# A nanobody against the UPF0125 protein CK498_10215

The target, UPF0125 protein CK498_10215 from Pseudomonadota: MSDMIEVEVAFALPERQRLVALAVPPGTSARQAVLQAGLAQAFPEQGEAFFREAPLGIFGTPLKRDDQPLSEGDRVEVYRPLQIDPKQARKRRAEQGKARYR

The starting nanobody (VHH): QLQLVESGGGLVQPGGSLRLSCEASGFTFSSLNDAWYRQAPGKQRELVAFIASFGITHYADSVKGRFTISRDNAKNTVYLQMNSLRPEDTAIYYCAKFANDDEGRLINYWGKGTPVTVSS

Here is the predicted structure of the unmutated complex.
Amino acid sequence: MSDMIEVEVAFALPERQRLVALAVPPGTSARQAVLQAGLAQAFPEQGEAFFREAPLGIFGTPLKRDDQPLSEGDRVEVYRPLQIDPKQARKRRAEQGKARYR
Amino acid sequence: QLQLVESGGGLVQPGGSLRLSCEASGFTFSSLNDAWYRQAPGKQRELVAFIASFGITHYADSVKGRFTISRDNAKNTVYLQMNSLRPEDTAIYYCAKFANDDEGRLINYWGKGTPVTVSS
Repeated sequence: MSDMIEVEVAFALPERQRLVALAVPPGTSARQAVLQAGLAQAFPEQGEAFFREAPLGIFGTPLKRDDQPLSEGDRVEVYRPLQIDPKQARKRRAEQGKARYR
Repeated sequence: QLQLVESGGGLVQPGGSLRLSCEASGFTFSSLNDAWYRQAPGKQRELVAFIASFGITHYADSVKGRFTISRDNAKNTVYLQMNSLRPEDTAIYYCAKFANDDEGRLINYWGKGTPVTVSS
């Protein structure tokens, strides 16, 4: 066990969530951990391609490169594409005054 | 209950080859990762090779280029091909599986081990 690190992978929908603990070798990337977590089976409605491609974060910070190695105790978060409520989108534009690429 | 049975160990001369097998029986979880560990007398158990459920592998530096882990999902069997064996590879070899329970907690399964002796 001393040659492995423990990490967690999380994914949530409004009504369901799953947090999966994994033991992985040093050097395992965030994407590799997501694929090992079995989330496509727990959330079949998302499909396997979703978990291969979805944006990832660690402790609430989005990753720019999902091939970076994980550290002991990291929690990888699989993001669902933001679906902006029309009311919330209107408020956000008024407050921020800028557009975001999608 | 998941049970792991190793086989294929034995006595072999330096430079020889062995192929270890680890056959699983019982109920399994769909997202299993597999590893081979070894333990020589008086030493800590060490990771030798790892294979993720989606196929990515990892090897200890001491065995890179000589050992190959593989899996046959139809047979529920994991293999370790060991080539160019050296006396320092002498150990009891254990297979392990890493799974998650319904709450996502990590569960480790271990075989009873198969001895490998590399000696003249």

The site has a strand region around target Arg18 to Ala23, a loop patch that includes Met4, Pro25 and Pro26, and a helix bearing Gln32, Leu35 and Gln36. Of the nanobody's binding loops, CDR3 lies along the strand, CDR2 covers the loop patch and helix, and CDR1 also reaches the helix. Numbering is sequential along each chain and follows no antibody scheme.

All structures and outcomes here are computed predictions, untested by experiment. Each candidate is made from the best design so far, called the reference, and compared with it.

## CDR2 at the helix and loop patch

The first candidate carries I56F, and the modelled interaction gets stronger. Binder Ile56 rests against target Gln32, as does the phenylalanine that replaces it. A broad, flat ring probably covers the glutamine side chain better than a branched group can. I56F is carried forward.

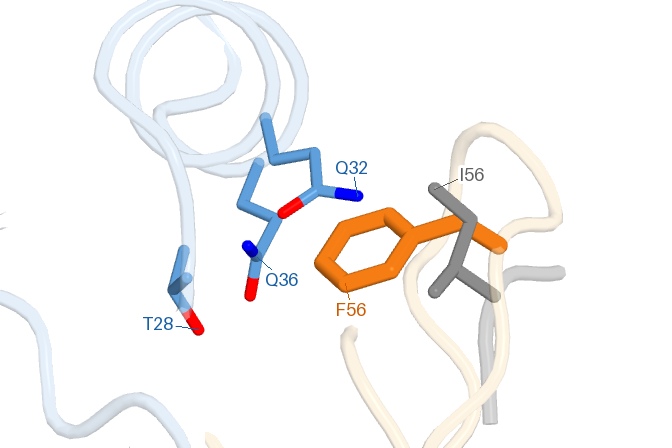
I56F near target Thr28, Gln32 and Gln36, with the old side chain in gray, the new one in orange and target residues in blue. Each close-up shows one of several predicted models, with close polar atoms joined by dashes; some don't hold up in repeat predictions, and the text doesn't count them.

H58L, further along CDR2, makes the modelled interaction much weaker. Binder His58 lies against target Pro25, whereas the leucine candidate cannot be placed reliably on the target. Aromatic rings stack well on proline, so losing the ring is a plausible cause. His58 stays.

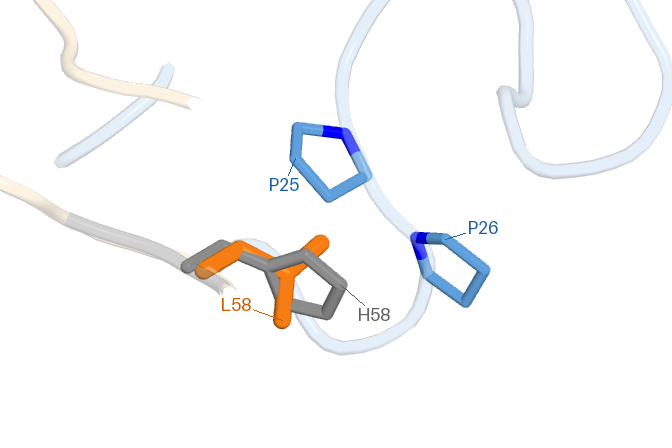
H58L laid onto the reference pose, beside target Pro25 and Pro26.

## CDR3 at the strand, CDR2 at the loop patch

With G104W in CDR3, the modelled interaction weakens sharply. Binder Gly104 forms a backbone-to-backbone hydrogen bond with target Ala21, and tryptophan leaves no dependable binding arrangement. Where two main chains approach this closely, there is probably little room for a side chain. Glycine is kept.

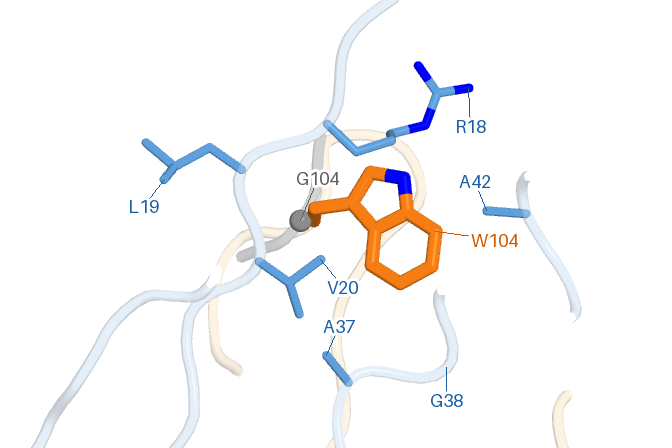
G104W among target Arg18, Leu19, Val20, Ala37, Gly38 and Ala42.

The next candidate combines F50N and N100L, and its modelled interaction is far weaker. In the reference, CDR2 Phe50 contacts target Met4, Pro25 and Gln36, while CDR3 Asn100 touches target Val20 and hydrogen-bonds to the Ala21 backbone. The pair removes both a hydrophobic ring and a bonding amide, and no clear pose remains. Both substitutions are dropped, with their separate costs unknown.

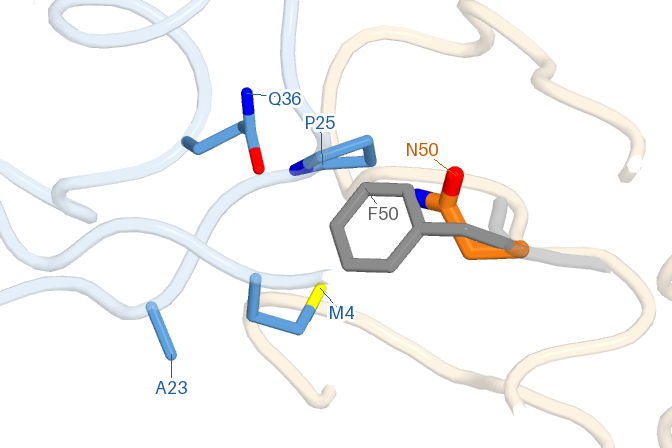
F50N laid onto the reference pose, near target Met4, Ala23, Pro25 and Gln36.

N100Y alone also weakens the modelled interaction greatly, and is discarded. The nanobody's placement becomes uncertain. Tyrosine can form hydrogen bonds, but its hydroxyl sits at the far end of a large ring, probably too far out to replace the short link from binder Asn100 to target Ala21.

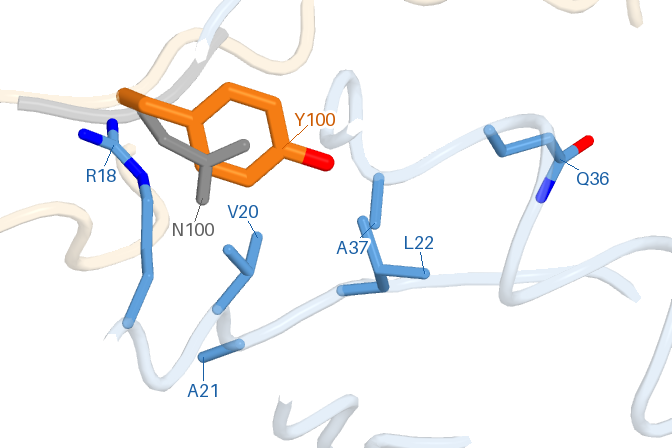
N100Y with target Arg18, Val20, Ala21, Leu22, Gln36 and Ala37.

A much weaker modelled interaction follows N100E as well, again without a trustworthy pose. Glutamate is longer than asparagine, is charged and lacks the amide's hydrogen-bond donor. Together, these candidates suggest that the target backbone here suits a small, neutral, polar partner. Binder Asn100 remains.

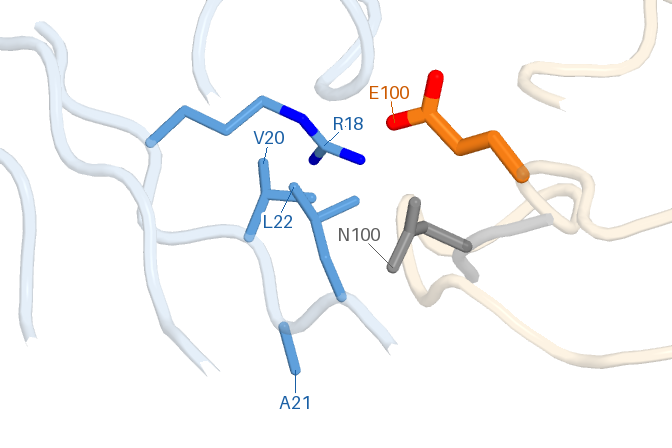
N100E laid onto the reference pose, beside target Arg18, Val20, Ala21 and Leu22.

## The target's proline pair

H58I leaves the modelled interaction far weaker and is set aside. The contact between binder His58 and target Pro25 gives way to an ill-defined complex. Since isoleucine fares as leucine does, hydrophobicity alone seems insufficient here.

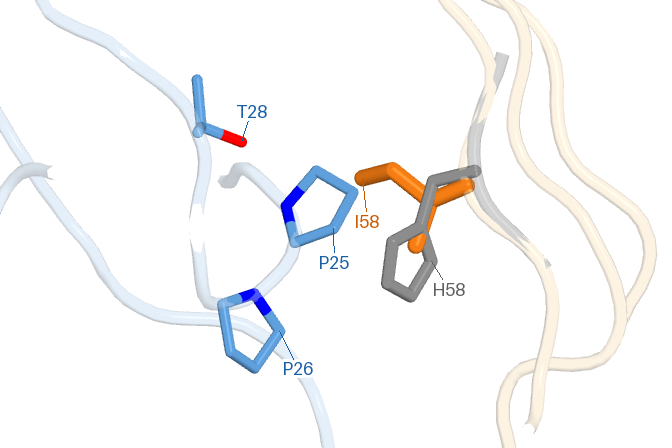
H58I laid onto the reference pose, near target Pro25, Pro26 and Thr28.

With H58Y, the modelled interaction gets stronger. Histidine contacts target Pro25, and tyrosine extends that contact to Pro26. The series at this position points to a preference for an aromatic face against the proline rings, with the larger side chain reaching further. H58Y joins I56F in the reference.

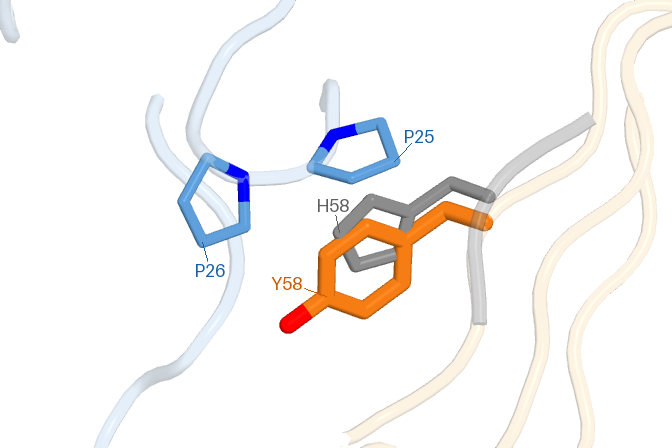
H58Y beside target Pro25 and Pro26.

## The helix face

Pairing N33Y in CDR1 with F54P in CDR2 makes the modelled interaction much weaker. In the reference, binder Asn33 leans on target Gln36, and binder Phe54 spans target Gln32, Leu35 and Gln36. The candidate has no reliable pose. Tyrosine may crowd the helix, or proline may distort CDR2, but the effects cannot be separated. Neither is retained.

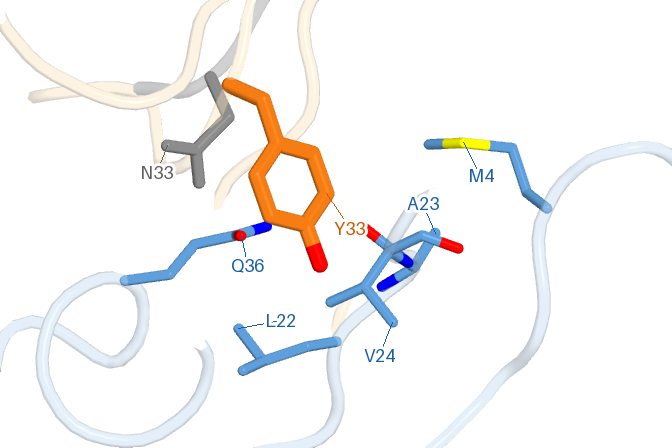
N33Y laid onto the reference pose, near target Met4, Leu22, Ala23, Val24 and Gln36.

S53N and F54V together strengthen the modelled interaction. Binder Ser53 has no consistent target contact, whereas Asn53 grazes target Leu35 and Gln36. Valine keeps only Leu35 of the residues that binder Phe54 covers.

The neighboring binder residues also adjust. Asn33 gains a hydrogen bond to target Gln36, Phe56 trades target Pro25 for Gln36, and Phe50 loses its contact with Gln36. The benefit may come from this resettling against the helix, though neither substitution can be credited alone. Both enter the reference.

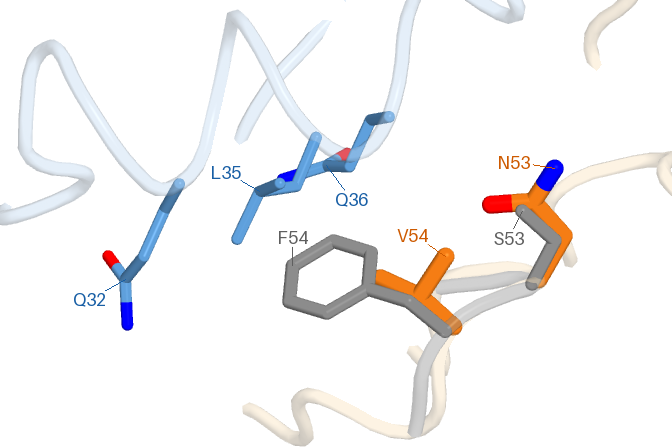
F54V and S53N beside target Gln32, Leu35 and Gln36.

## Around target Met4 and Arg18

The modelled interaction becomes far weaker with F98D. Binder Phe98, in CDR3, sits against target Met4 and Ala23, while aspartate finds no lasting partner. A short, charged side chain is presumably a poor match for this nonpolar patch. Binder Leu47 gains a backbone hydrogen bond to target Asp3, but target Gln36 loses its hydrogen bond with binder Asn33 and its packing with Phe56. Phe98 is kept.

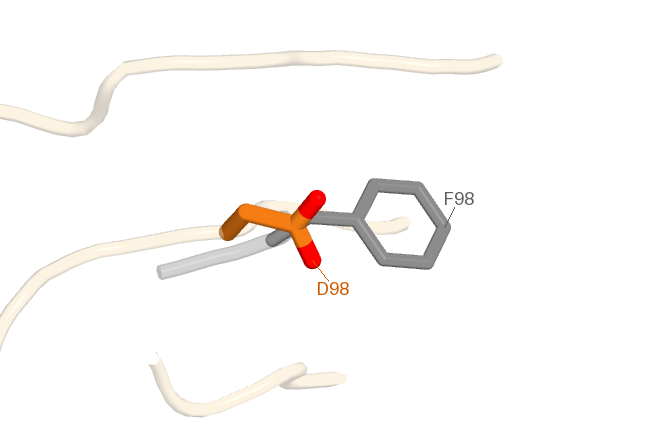
F98D, with the reference binder laid onto the new pose and no target residue close enough to be drawn.

F50Y with D101W also gives a much weaker modelled interaction. Binder Tyr50 retains the contacts with target Met4 and Pro25 and adds a hydrogen bond to Gln36. In CDR3, Asp101 only brushes target Arg18, and Trp101 instead skims Leu19, Val20 and Ala21.

Although binder Asn100 picks up target Leu22, the hydrogen bonds from binder Asn100 and Gly104 to target Ala21 disappear, as does that from binder Asp102 to target Arg18. Losing this attachment to the strand likely outweighs the gains, but it cannot be assigned to either substitution. The reference stands.

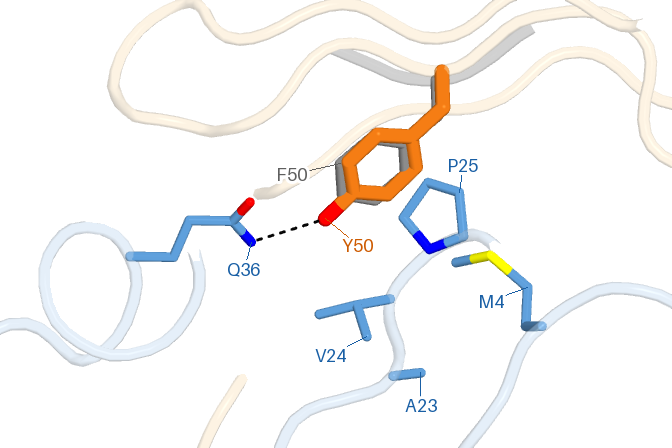
F50Y with target Met4, Ala23, Val24, Pro25 and Gln36.

D102E leaves the modelled interaction about the same and is not adopted. This CDR3 position bonds to target Arg18 through its backbone, which glutamate offers just as aspartate does.

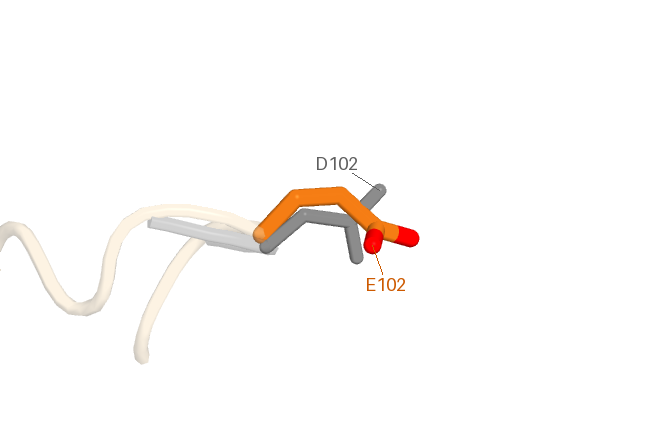
D102E, with no target residue close enough to be drawn.

Combining F50H and F56T weakens the modelled interaction severely. In the reference, binder Phe50 covers target Met4 and Pro25, and binder Phe56 covers target Gln32, Leu35 and Gln36. With smaller, more polar residues at both positions, no convincing pose emerges. Lost hydrophobic packing is the likely reason, though each substitution's share is unknown. Both phenylalanines stay.

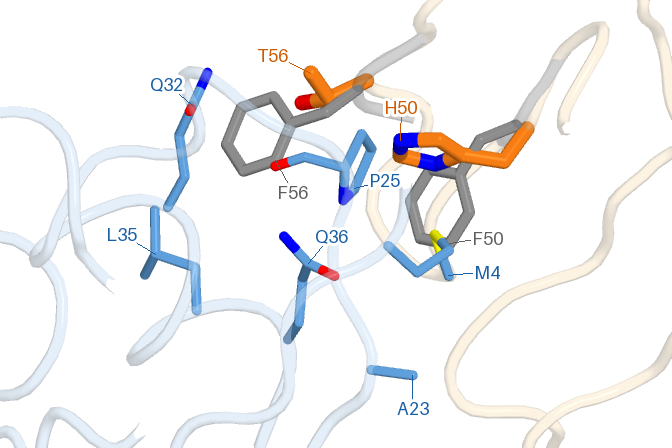
F50H and F56T laid onto the reference pose, near target Met4, Ala23, Pro25, Gln32, Leu35 and Gln36.

## The strand and helix flanks

With G104S, the modelled interaction gets weaker. Serine preserves glycine's backbone bond to target Ala21, touches Val20 and hydrogen-bonds to Arg18. However, binder Asp102 loses its own backbone bond to that arginine. Even a small side chain appears to disturb the fit of CDR3, despite adding contacts, so glycine remains.

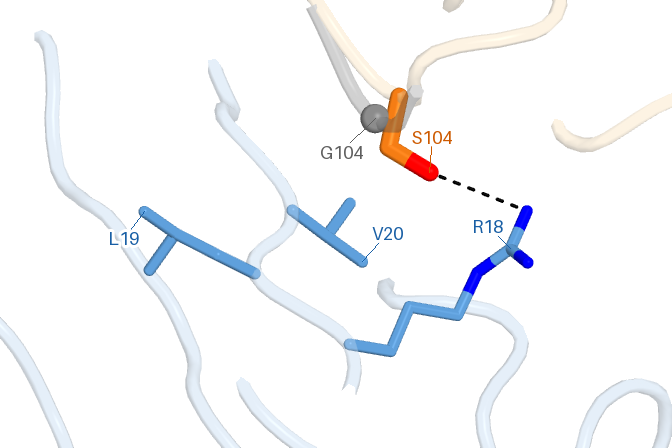
G104S beside target Arg18, Leu19 and Val20.

V54Y makes little difference to the modelled interaction. Binder Val54 contacts only target Leu35, while tyrosine also reaches Gln32 and Gln36 and bonds to the Gln32 backbone. In exchange, binder Asn33 goes from hydrogen bonding with target Gln36 to simple packing, and binder Phe56 loses contact with that glutamine. Gains and losses seem to cancel, and the reference keeps valine.

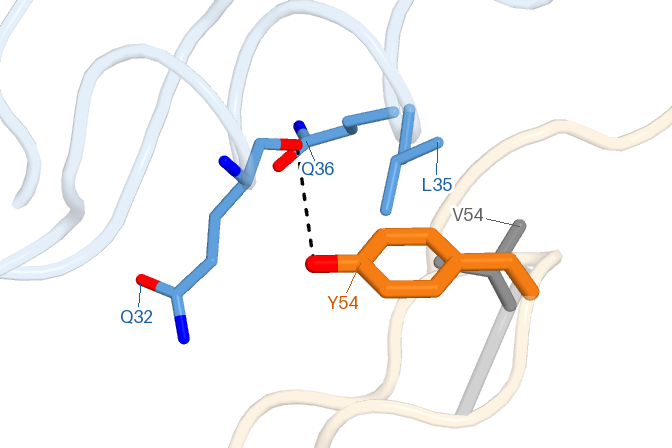
V54Y beside target Gln32, Leu35 and Gln36.

The modelled interaction is essentially unchanged by D102M. Methionine removes the negative charge, yet the backbone bond to target Arg18 persists, suggesting that the main chain is what matters here. Binder Asp102 is left in place.

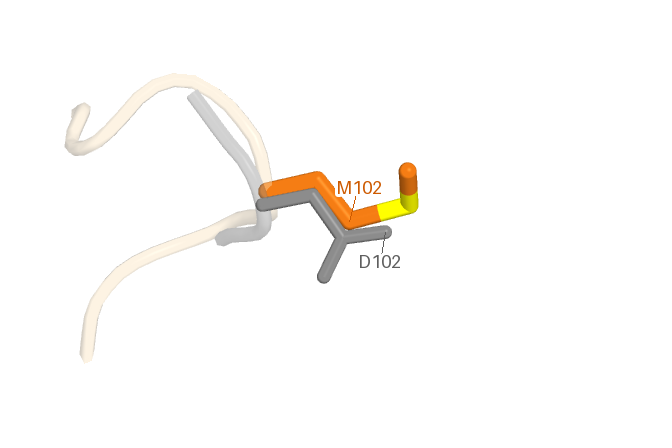
D102M, with no target residue near enough to appear.

N53L makes the modelled interaction weaker and is not kept. Binder Asn53 lightly touches target Leu35 and Gln36, whereas leucine makes no sustained contact. The hydrogen bond from binder Asn33 to target Gln36 is also lost. The polar Asn53 may therefore help indirectly, by positioning its neighbors against the helix.

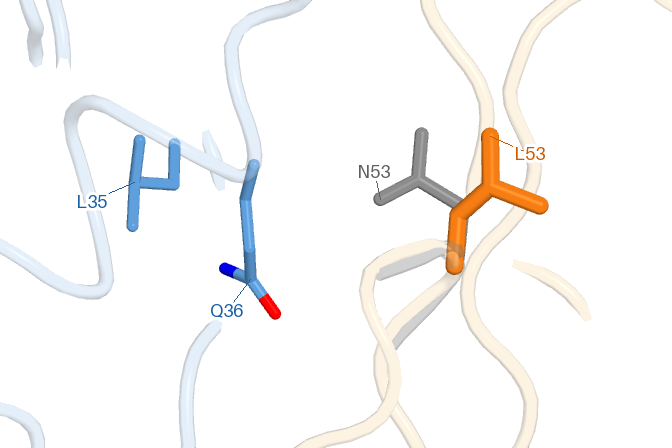
N53L near target Leu35 and Gln36.

## The interface as a whole

The best design of the series carries S53N, F54V, I56F and H58Y. Its modelled interaction is far stronger than that of the starting nanobody, and its interface is predicted with confidence.

Its sequence: QLQLVESGGGLVQPGGSLRLSCEASGFTFSSLNDAWYRQAPGKQRELVAFIANVGFTYYADSVKGRFTISRDNAKNTVYLQMNSLRPEDTAIYYCAKFANDDEGRLINYWGKGTPVTVSS

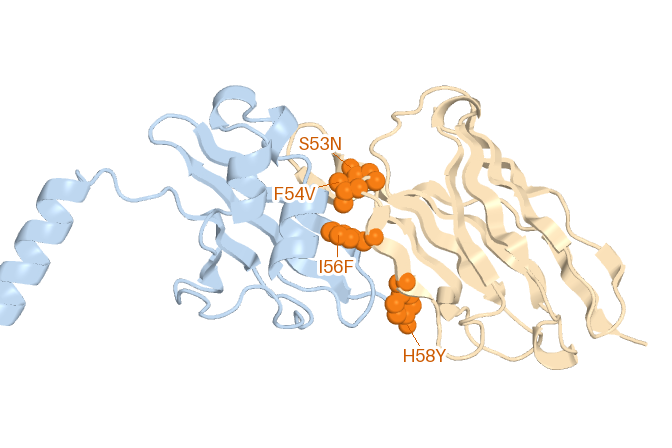
The final complex, with the target in pale blue, the binder in pale orange and the side chains that differ from the start as orange spheres.

At the loop patch, the predictions favor aromatic binder residues: Phe50 against target Met4 and Pro25, Phe98 against Met4 and Ala23, and Tyr58 against Pro25 and Pro26. Binder Leu47 and Leu106 add packing in and beside this patch, although neither is varied here.

At the helix, they favor a ring at binder position 56 and an asparagine at 53, with binder Asn33 hydrogen-bonded to target Gln36. Position 54 accepts valine or tyrosine about equally. Along the strand, they favor a close approach to the target Ala21 backbone, with a short amide at binder position 100 and glycine at 104. Position 102 bonds through its main chain and tolerates aspartate, glutamate or methionine.

The predictions argue against aliphatic residues at binder position 58, aspartate at 98, leucine at 53, larger or charged residues at 100, and added bulk at 104. New contacts appear to be a poor trade when they cost the hydrogen bonds that hold CDR3 to the target strand.